A binder for this site on the beta/gamma crystallin 'Greek key' domain-containing protein from Physalacriaceae had to accommodate several kinds of chemistry at once. The surface combined exposed strand backbone with aliphatic, aromatic and acidic side chains, and covering the nonpolar groups risked stripping water from their polar neighbours. Mutants of a 76-residue minibinder were compared in turn with the working design, the best sequence up to that point. All structures and binding outcomes described here came from computation rather than experiment.

The target sequence was: MMKWLALALAFVSSAAAASVSSRAAQTSNIGMTYCTETDYTGICTHATIGAGTCVTFAPGDTFYQTISSVRNDPENVCTIFSGVQCTGTSLAIDEGYSDLTTAGWDNTAAAYICDRNFS

The starting binder was: QDYKLITLSLKGTLDDVENGKATARDGDVPWEIVRARRIAPDPVRVRAENEDYRLNVIVTEANLESNQVRARPKSQ

Computed backbone of the complex, before any changes:
Amino acid sequence: MMKWLALALAFVSSAAAASVSSRAAQTSNIGMTYCTETDYTGICTHATIGAGTCVTFAPGDTFYQTISSVRNDPENVCTIFSGVQCTGTSLAIDEGYSDLTTAGWDNTAAAYICDRNFS
Amino acid sequence: QDYKLITLSLKGTLDDVENGKATARDGDVPWEIVRARRIAPDPVRVRAENEDYRLNVIVTEANLESNQVRARPKSQ
């Protein structure tokens, strides 16, 4: 009966026929790769997200406190957080970490936020 | 690349950070916020420098005081 919980985010559907410029679309396409093992191995994903959006890994998610390597797409900065909903302590990811143990952050991240570099 | 991993602590509000009015420190070492951008209602993207190093970090209202970041030597 409950095979999937549809997260009913009540987005007010603004009927904005927003003509999004290609420049605005690029600024909303922040990319990050993260993997469960060092050196970008194991289970990996390349995610695209909006700037300033907190992405949370719920307990039980493949990437909840299991990330061992991470890198930003070029011209992006990200910050990973030890708590869900971007709480707790943080580690800034300026380019990437092929081995998060070097910062003491192996198997720690529960959330992240990204933005583009200052131009 | 001879970067240095530090913990940046900011004193002030998130608005103070956005406006460059917050005090930024790595322990007793002062840092200057040289650029900041509010990227959503909460997080602020910060560029800070001291005499020898530059850094970039995204800070939130819930965590202004414990932001680990690699500071990079200023380029020639």

In the starting model, the binder's sixth strand paired with the target backbone at Ser90 and Ala92 and continued towards the acidic target residues Asp94 and Glu95. The fifth strand lay against target Val77 and Ile113, while arginines from the third and fourth strands gathered around target Phe118.

Gln1Gly with Arg72Ser was predicted to make a far looser binder than the starting design. Binder Gln1 had no steady target contact, whereas Arg72, on the sixth strand, had formed salt bridges with target Asp94 and Glu95. Loss of that charge pairing was the more plausible cause, but the mutations were not separated and the mutant could not be placed reliably on the target.

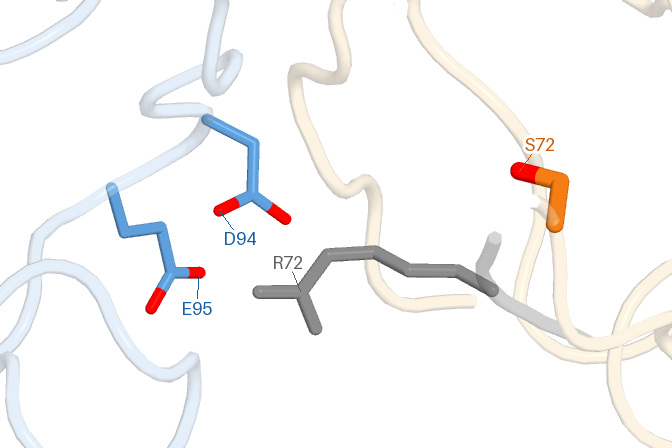
Arg72Ser is laid onto the earlier design's pose beside target Asp94 and Glu95, with the old side chain in gray, the new one in orange and target residues in blue. Dashes in these pictures mark polar contacts in a single prediction; the discussion ignores those that don't recur across predictions.

Gln68Val appeared detrimental to predicted binding. Valine preserved this sixth-strand position's backbone pairing with target Ser90 and Ala92 and its contact with Leu91, but could not replace the glutamine's hydrogen bond to target Trp105. Binder Ser66 also lost its backbone bonds to target Ser90, suggesting that the amide helped to seat the neighbouring loop.

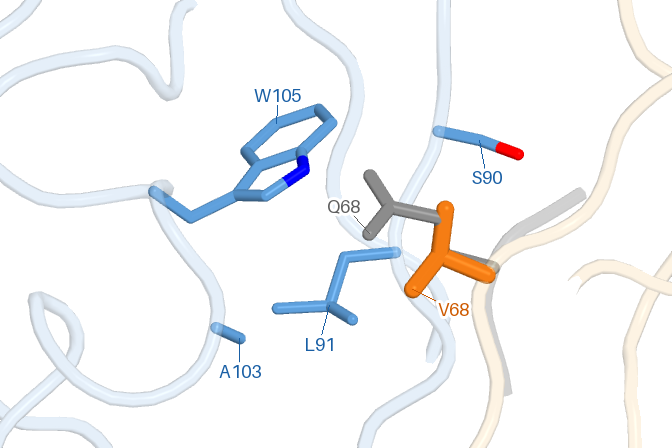
Gln68Val is shown with target Ser90, Leu91, Ala103 and Trp105.

Under the Arg47Gly mutation, interaction with the target was expected to be strongly disfavoured. The arginine, on the fourth strand, had rested against target Phe118, and no dependable pose emerged without it. Glycine may have both removed that contact and made the strand too flexible.

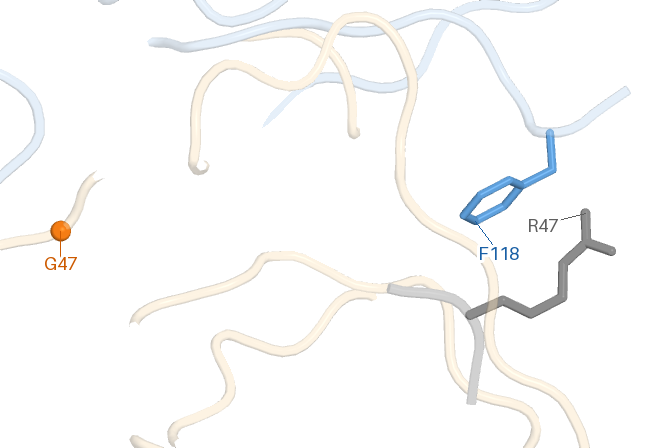
Arg47Gly is laid onto the earlier design's pose next to target Phe118.

Computed binding after Arg37Tyr with Arg45Tyr was greatly reduced. On the third strand, Arg37 had paired with target Asp115 and bonded to the Arg116 backbone; on the fourth, Arg45 had contacted target Val77 and Asn117. Both had also flanked target Phe118. Rigid, neutral rings presumably fitted this region poorly, although the mutant's pose was too uncertain to show how.

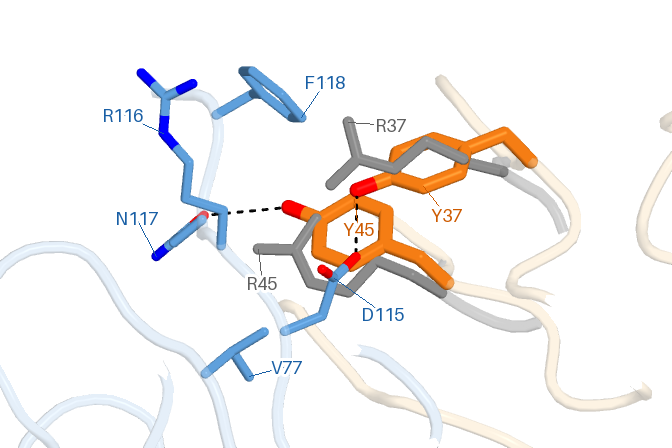
Arg37Tyr and Arg45Tyr are shown with target Val77, Asp115, Arg116, Asn117 and Phe118.

Asn67Tyr likely made the binder looser, according to the model. At the start of the sixth strand, a hydrogen bond to target Ser90 gave way to ring packing against Thr79 and Ser90. Contacts formed elsewhere, but binder Ser66 lost its backbone bonds to target Ser90, so the added bulk may have disturbed the local pairing.

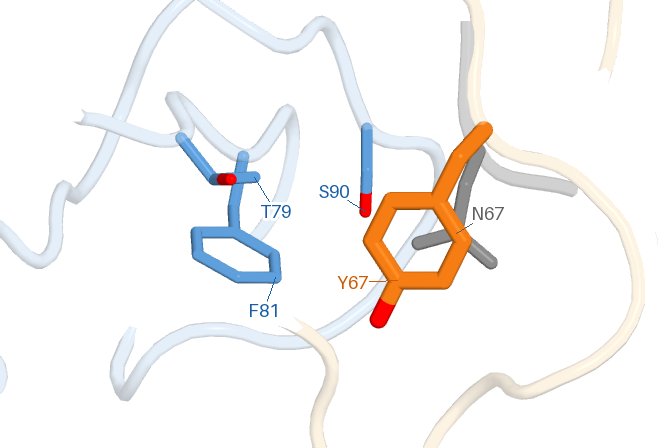
Asn67Tyr is shown with target Thr79, Phe81 and Ser90.

Ile58Val with Arg70Lys appeared highly detrimental to modelled binding. On the fifth strand, valine kept the backbone bond to target Thr79 but lost the isoleucine's packing against Val77, Cys78, Ile113 and Cys114. On the sixth, lysine still touched target Asp94, without the arginine's salt bridge or its bonds to Gly96 and Tyr97. Both seemingly conservative mutations thus shed interactions, and either could have contributed.

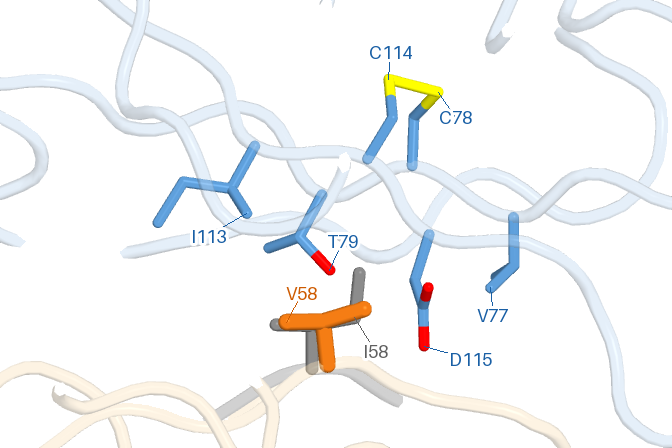
Ile58Val is shown with target Val77, Cys78, Thr79, Ile113, Cys114 and Asp115.

In the mutant combining Val46Trp and Arg47Lys, interaction was predicted to be disfavoured. Of these fourth-strand residues, tryptophan only grazed target Phe118, as valine had, and lysine retained the arginine's contact with that ring. The local contacts therefore explained little, although packing was lost farther away at target Phe81, Ala92 and Ile113.

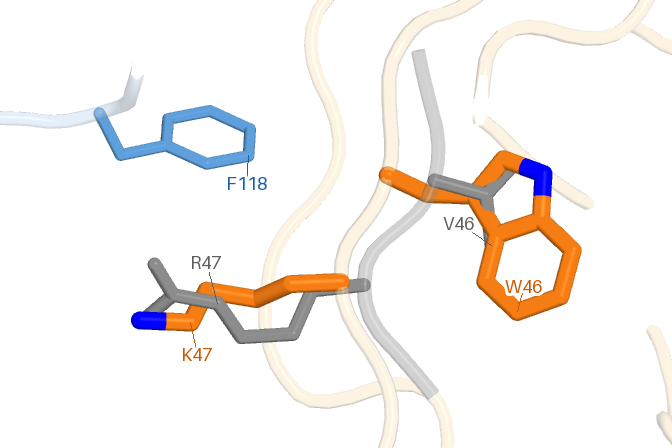
Val46Trp and Arg47Lys are shown with target Phe118.

Predicted binding after Ile58Val with Arg72Leu fell sharply. Valine again kept only the backbone bond to target Thr79, and leucine scarcely reached target Asp94 and Glu95. Binder Arg70 lost its salt bridge as well. The repeated loss of packing suggested that valine was too short for position 58, though its cost could not be separated from that of the missing charge.

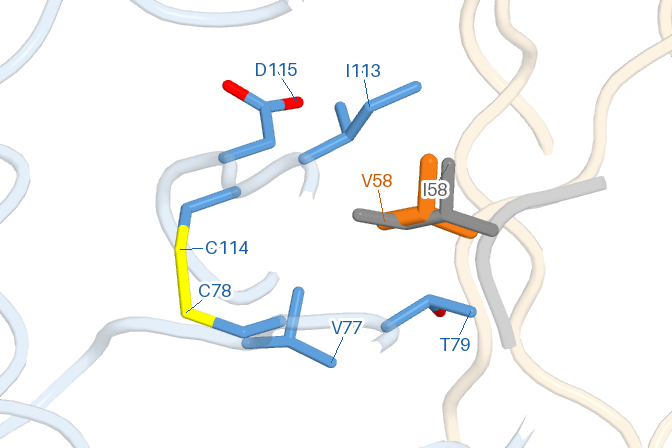
Ile58Val is shown among target Val77, Cys78, Thr79, Ile113, Cys114 and Asp115.

Ser66Leu with Gln68Val was expected to give a looser binder. Loop residue Ser66 had touched target Thr89 and paired with the Ser90 backbone, whereas leucine made only marginal contact. Binder Val68 still met target Leu91 but now lacked backbone pairing as well as the Trp105 bond. Since valine alone had preserved that pairing, the loop mutation may have helped to pull the strands apart.

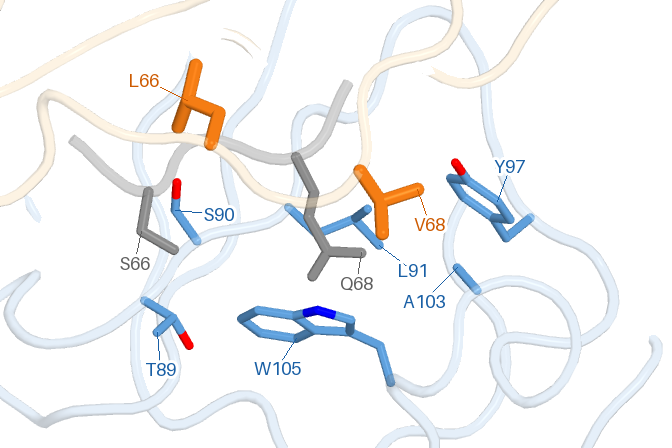
Ser66Leu and Gln68Val are shown with target Thr89, Ser90, Leu91, Tyr97, Ala103 and Trp105.

Gln1Asn with Pro43Ala appeared beneficial to computed binding, and both mutations entered the working design. Position 1 still made no steady contact. On the fourth strand, alanine gave up most of the proline's contact with target Gly52 and Ile113, while binder Ala62 gained contact with target Thr87 and binder Thr60 left target Phe81. These changes did not clearly explain the gain. Restoring a backbone NH may have suited the strand, but Pro43Ala was not examined alone.

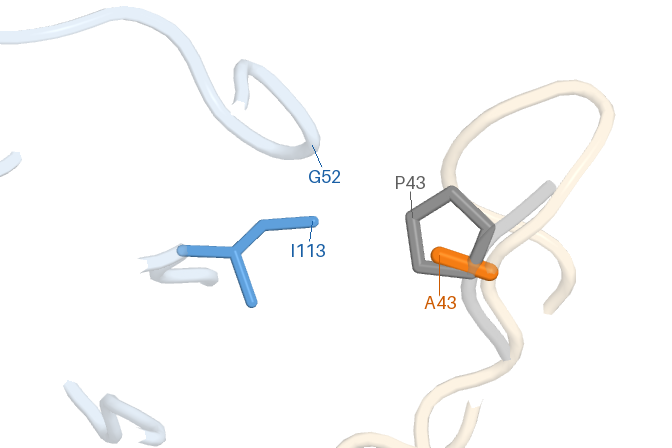
Pro43Ala is shown with target Gly52 and Ile113.

With Asn67Tyr in this new background, interaction was predicted to be strongly disfavoured. Tyrosine again exchanged the hydrogen bond to target Ser90 for packing, and binder Ile58 lost contact with target Cys78 while gaining Asp115. The agreement between backgrounds suggested that a small polar side chain suited position 67 better than a large ring.

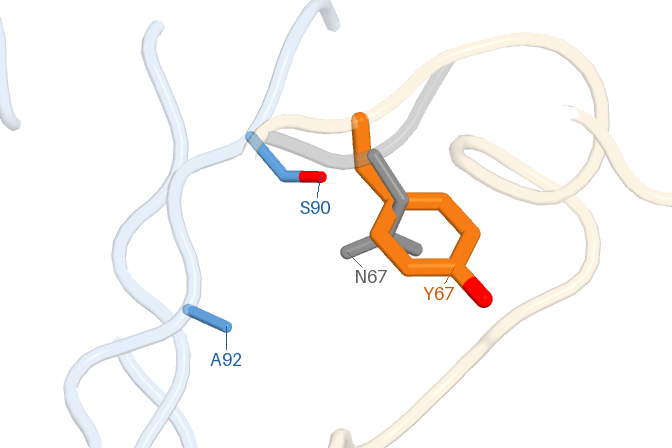
Asn67Tyr is shown with target Ser90 and Ala92.

Modelled binding after Arg37Tyr alone was reduced. The salt bridge to target Asp115, the bond to the Arg116 backbone and the contact with Phe118 all disappeared, leaving tyrosine brushing target Ser119. Binder Arg35, Arg45 and Arg47 also came away from Phe118, which implied that Arg37 helped to hold the target's terminal segment against its neighbours.

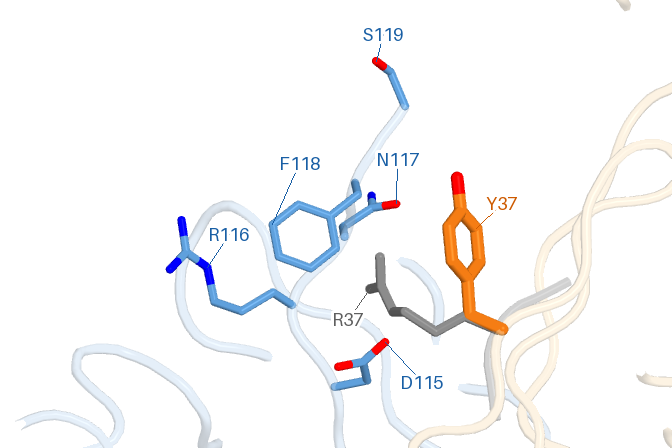
Arg37Tyr is shown with target Asp115, Arg116, Asn117, Phe118 and Ser119.

Arg45Leu was predicted to make the binder tighter and was carried forward. Leucine gave up the arginine's hydrogen bond to target Asn117 and its contact with Asp115, but nestled against Val77, Asn117 and Phe118. Binder Asn56 now bonded to Asn117 instead. The position probably needed mainly a hydrocarbon surface, which leucine supplied without the cost of partly burying a charge.

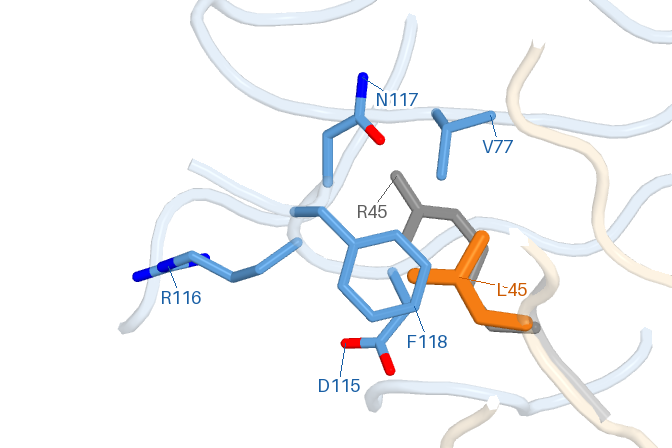
Arg45Leu is shown with target Val77, Asp115, Arg116, Asn117 and Phe118.

Tyr3Asp appeared inconsequential for predicted binding and was not retained. This loop tyrosine had only skimmed target Asp94 and Glu95, and aspartate made no persistent contact. The new carboxylate was presumably too far from those acids to be appreciably repelled.

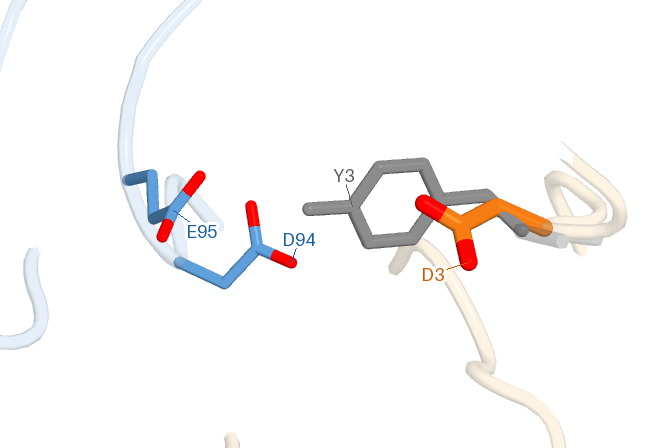
Tyr3Asp is shown with target Asp94 and Glu95.

Under the Arg70Pro mutation, interaction was computed to be favoured, and proline joined the working design. The arginine's salt bridge to target Asp94, bond to the Gly96 backbone and contact with Tyr97 gave way to compact packing against Ala92 and Asp94. Binder Leu5 gained contact with target Leu91, and binder Arg72 with Asp94, although binder Asn56 lost its hydrogen bond. Proline may have fixed the backbone in a suitable shape while Arg72 continued to balance the acidic loop.

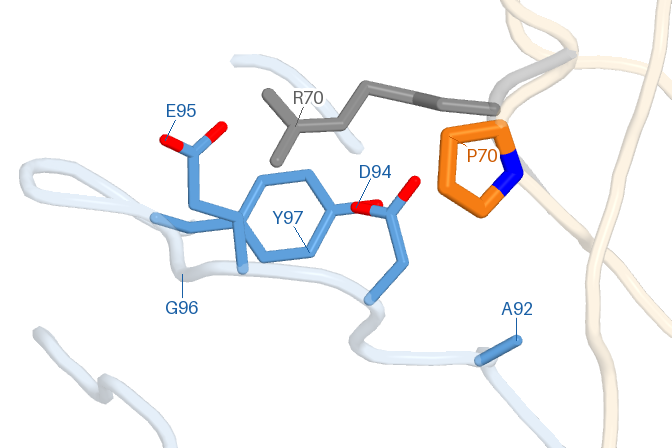
Arg70Pro is shown with target Ala92, Asp94, Glu95, Gly96 and Tyr97.

Expected binding after Val69Glu was much reduced. The sixth-strand valine had sat against target Ala92, which glutamate hardly contacted, and binder Leu5 lost its contact with target Leu91. Hydrogen bonds gained elsewhere did not compensate. A carboxylate was probably ill suited to a nonpolar contact near an acidic loop, and glutamate also favours strands less than valine does.

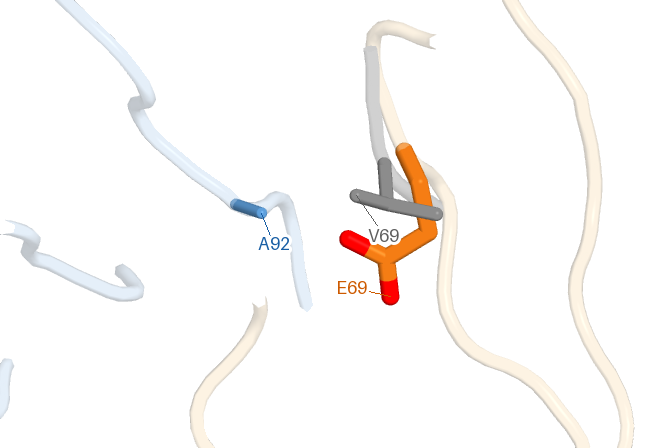
Val69Glu is shown with target Ala92.

Ala43Leu with Asn56His likely made the binder looser, as modelled. Leucine regained contact with target Gly52 and Ile113, and histidine, on the fifth strand, extended the asparagine's contact with target Asn117 to Val77 and Phe118. However, binder Ile39 and Ala40 left target Gly52, and binder Asn63 left target Phe81. Either larger side chain may have gained its contacts by displacing others.

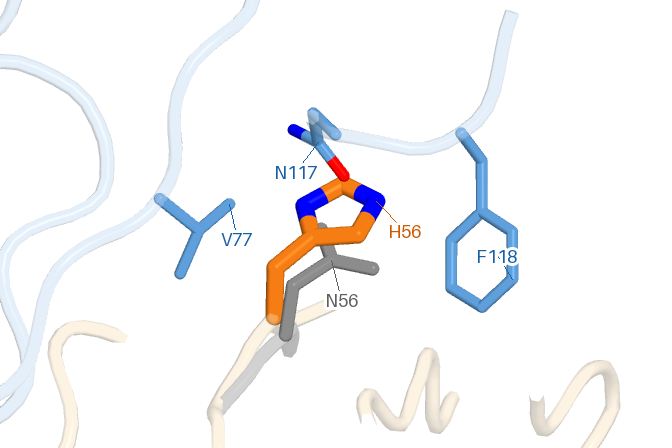
Asn56His is shown with target Val77, Asn117 and Phe118.

The best design overall carried Gln1Asn, Pro43Ala, Arg45Leu and Arg70Pro. Its predicted binding was far better than that of the start, and its interface was modelled with confidence.

Its sequence was: NDYKLITLSLKGTLDDVENGKATARDGDVPWEIVRARRIAPDAVLVRAENEDYRLNVIVTEANLESNQVPARPKSQ

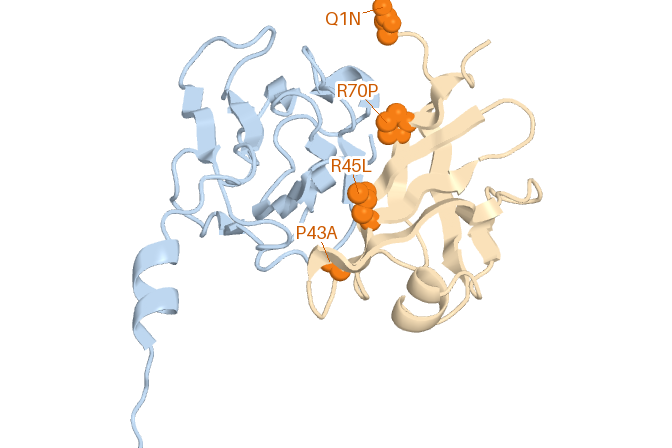
The whole final complex is shown with the target in pale blue, the binder in pale orange and the side chains that differ from the start as orange spheres.

Taken together, the predictions favoured a binder that paired with the target's exposed strand and placed arginines opposite its acidic groups. Binder Gln68 supplied the pairing and an amide for target Trp105, flanked by a small polar residue at position 67 and a nonpolar valine at 69. Arginine was preferred at position 37, facing target Asp115, and probably at 72, facing Asp94 and Glu95. Nonpolar packing was best supplied by leucine at 45, the long side chain of Arg47 against target Phe118, and probably isoleucine at 58, although positions 58 and 72 were varied only alongside other mutations. Position 70 did better with a compact proline than with a salt bridge, and alanine at 43 belonged to a favourable pair. The predictions argued against tyrosine at 37 or 67, glycine at 47, valine at 68 and glutamate at 69, and against added bulk that won local contacts at the expense of those elsewhere.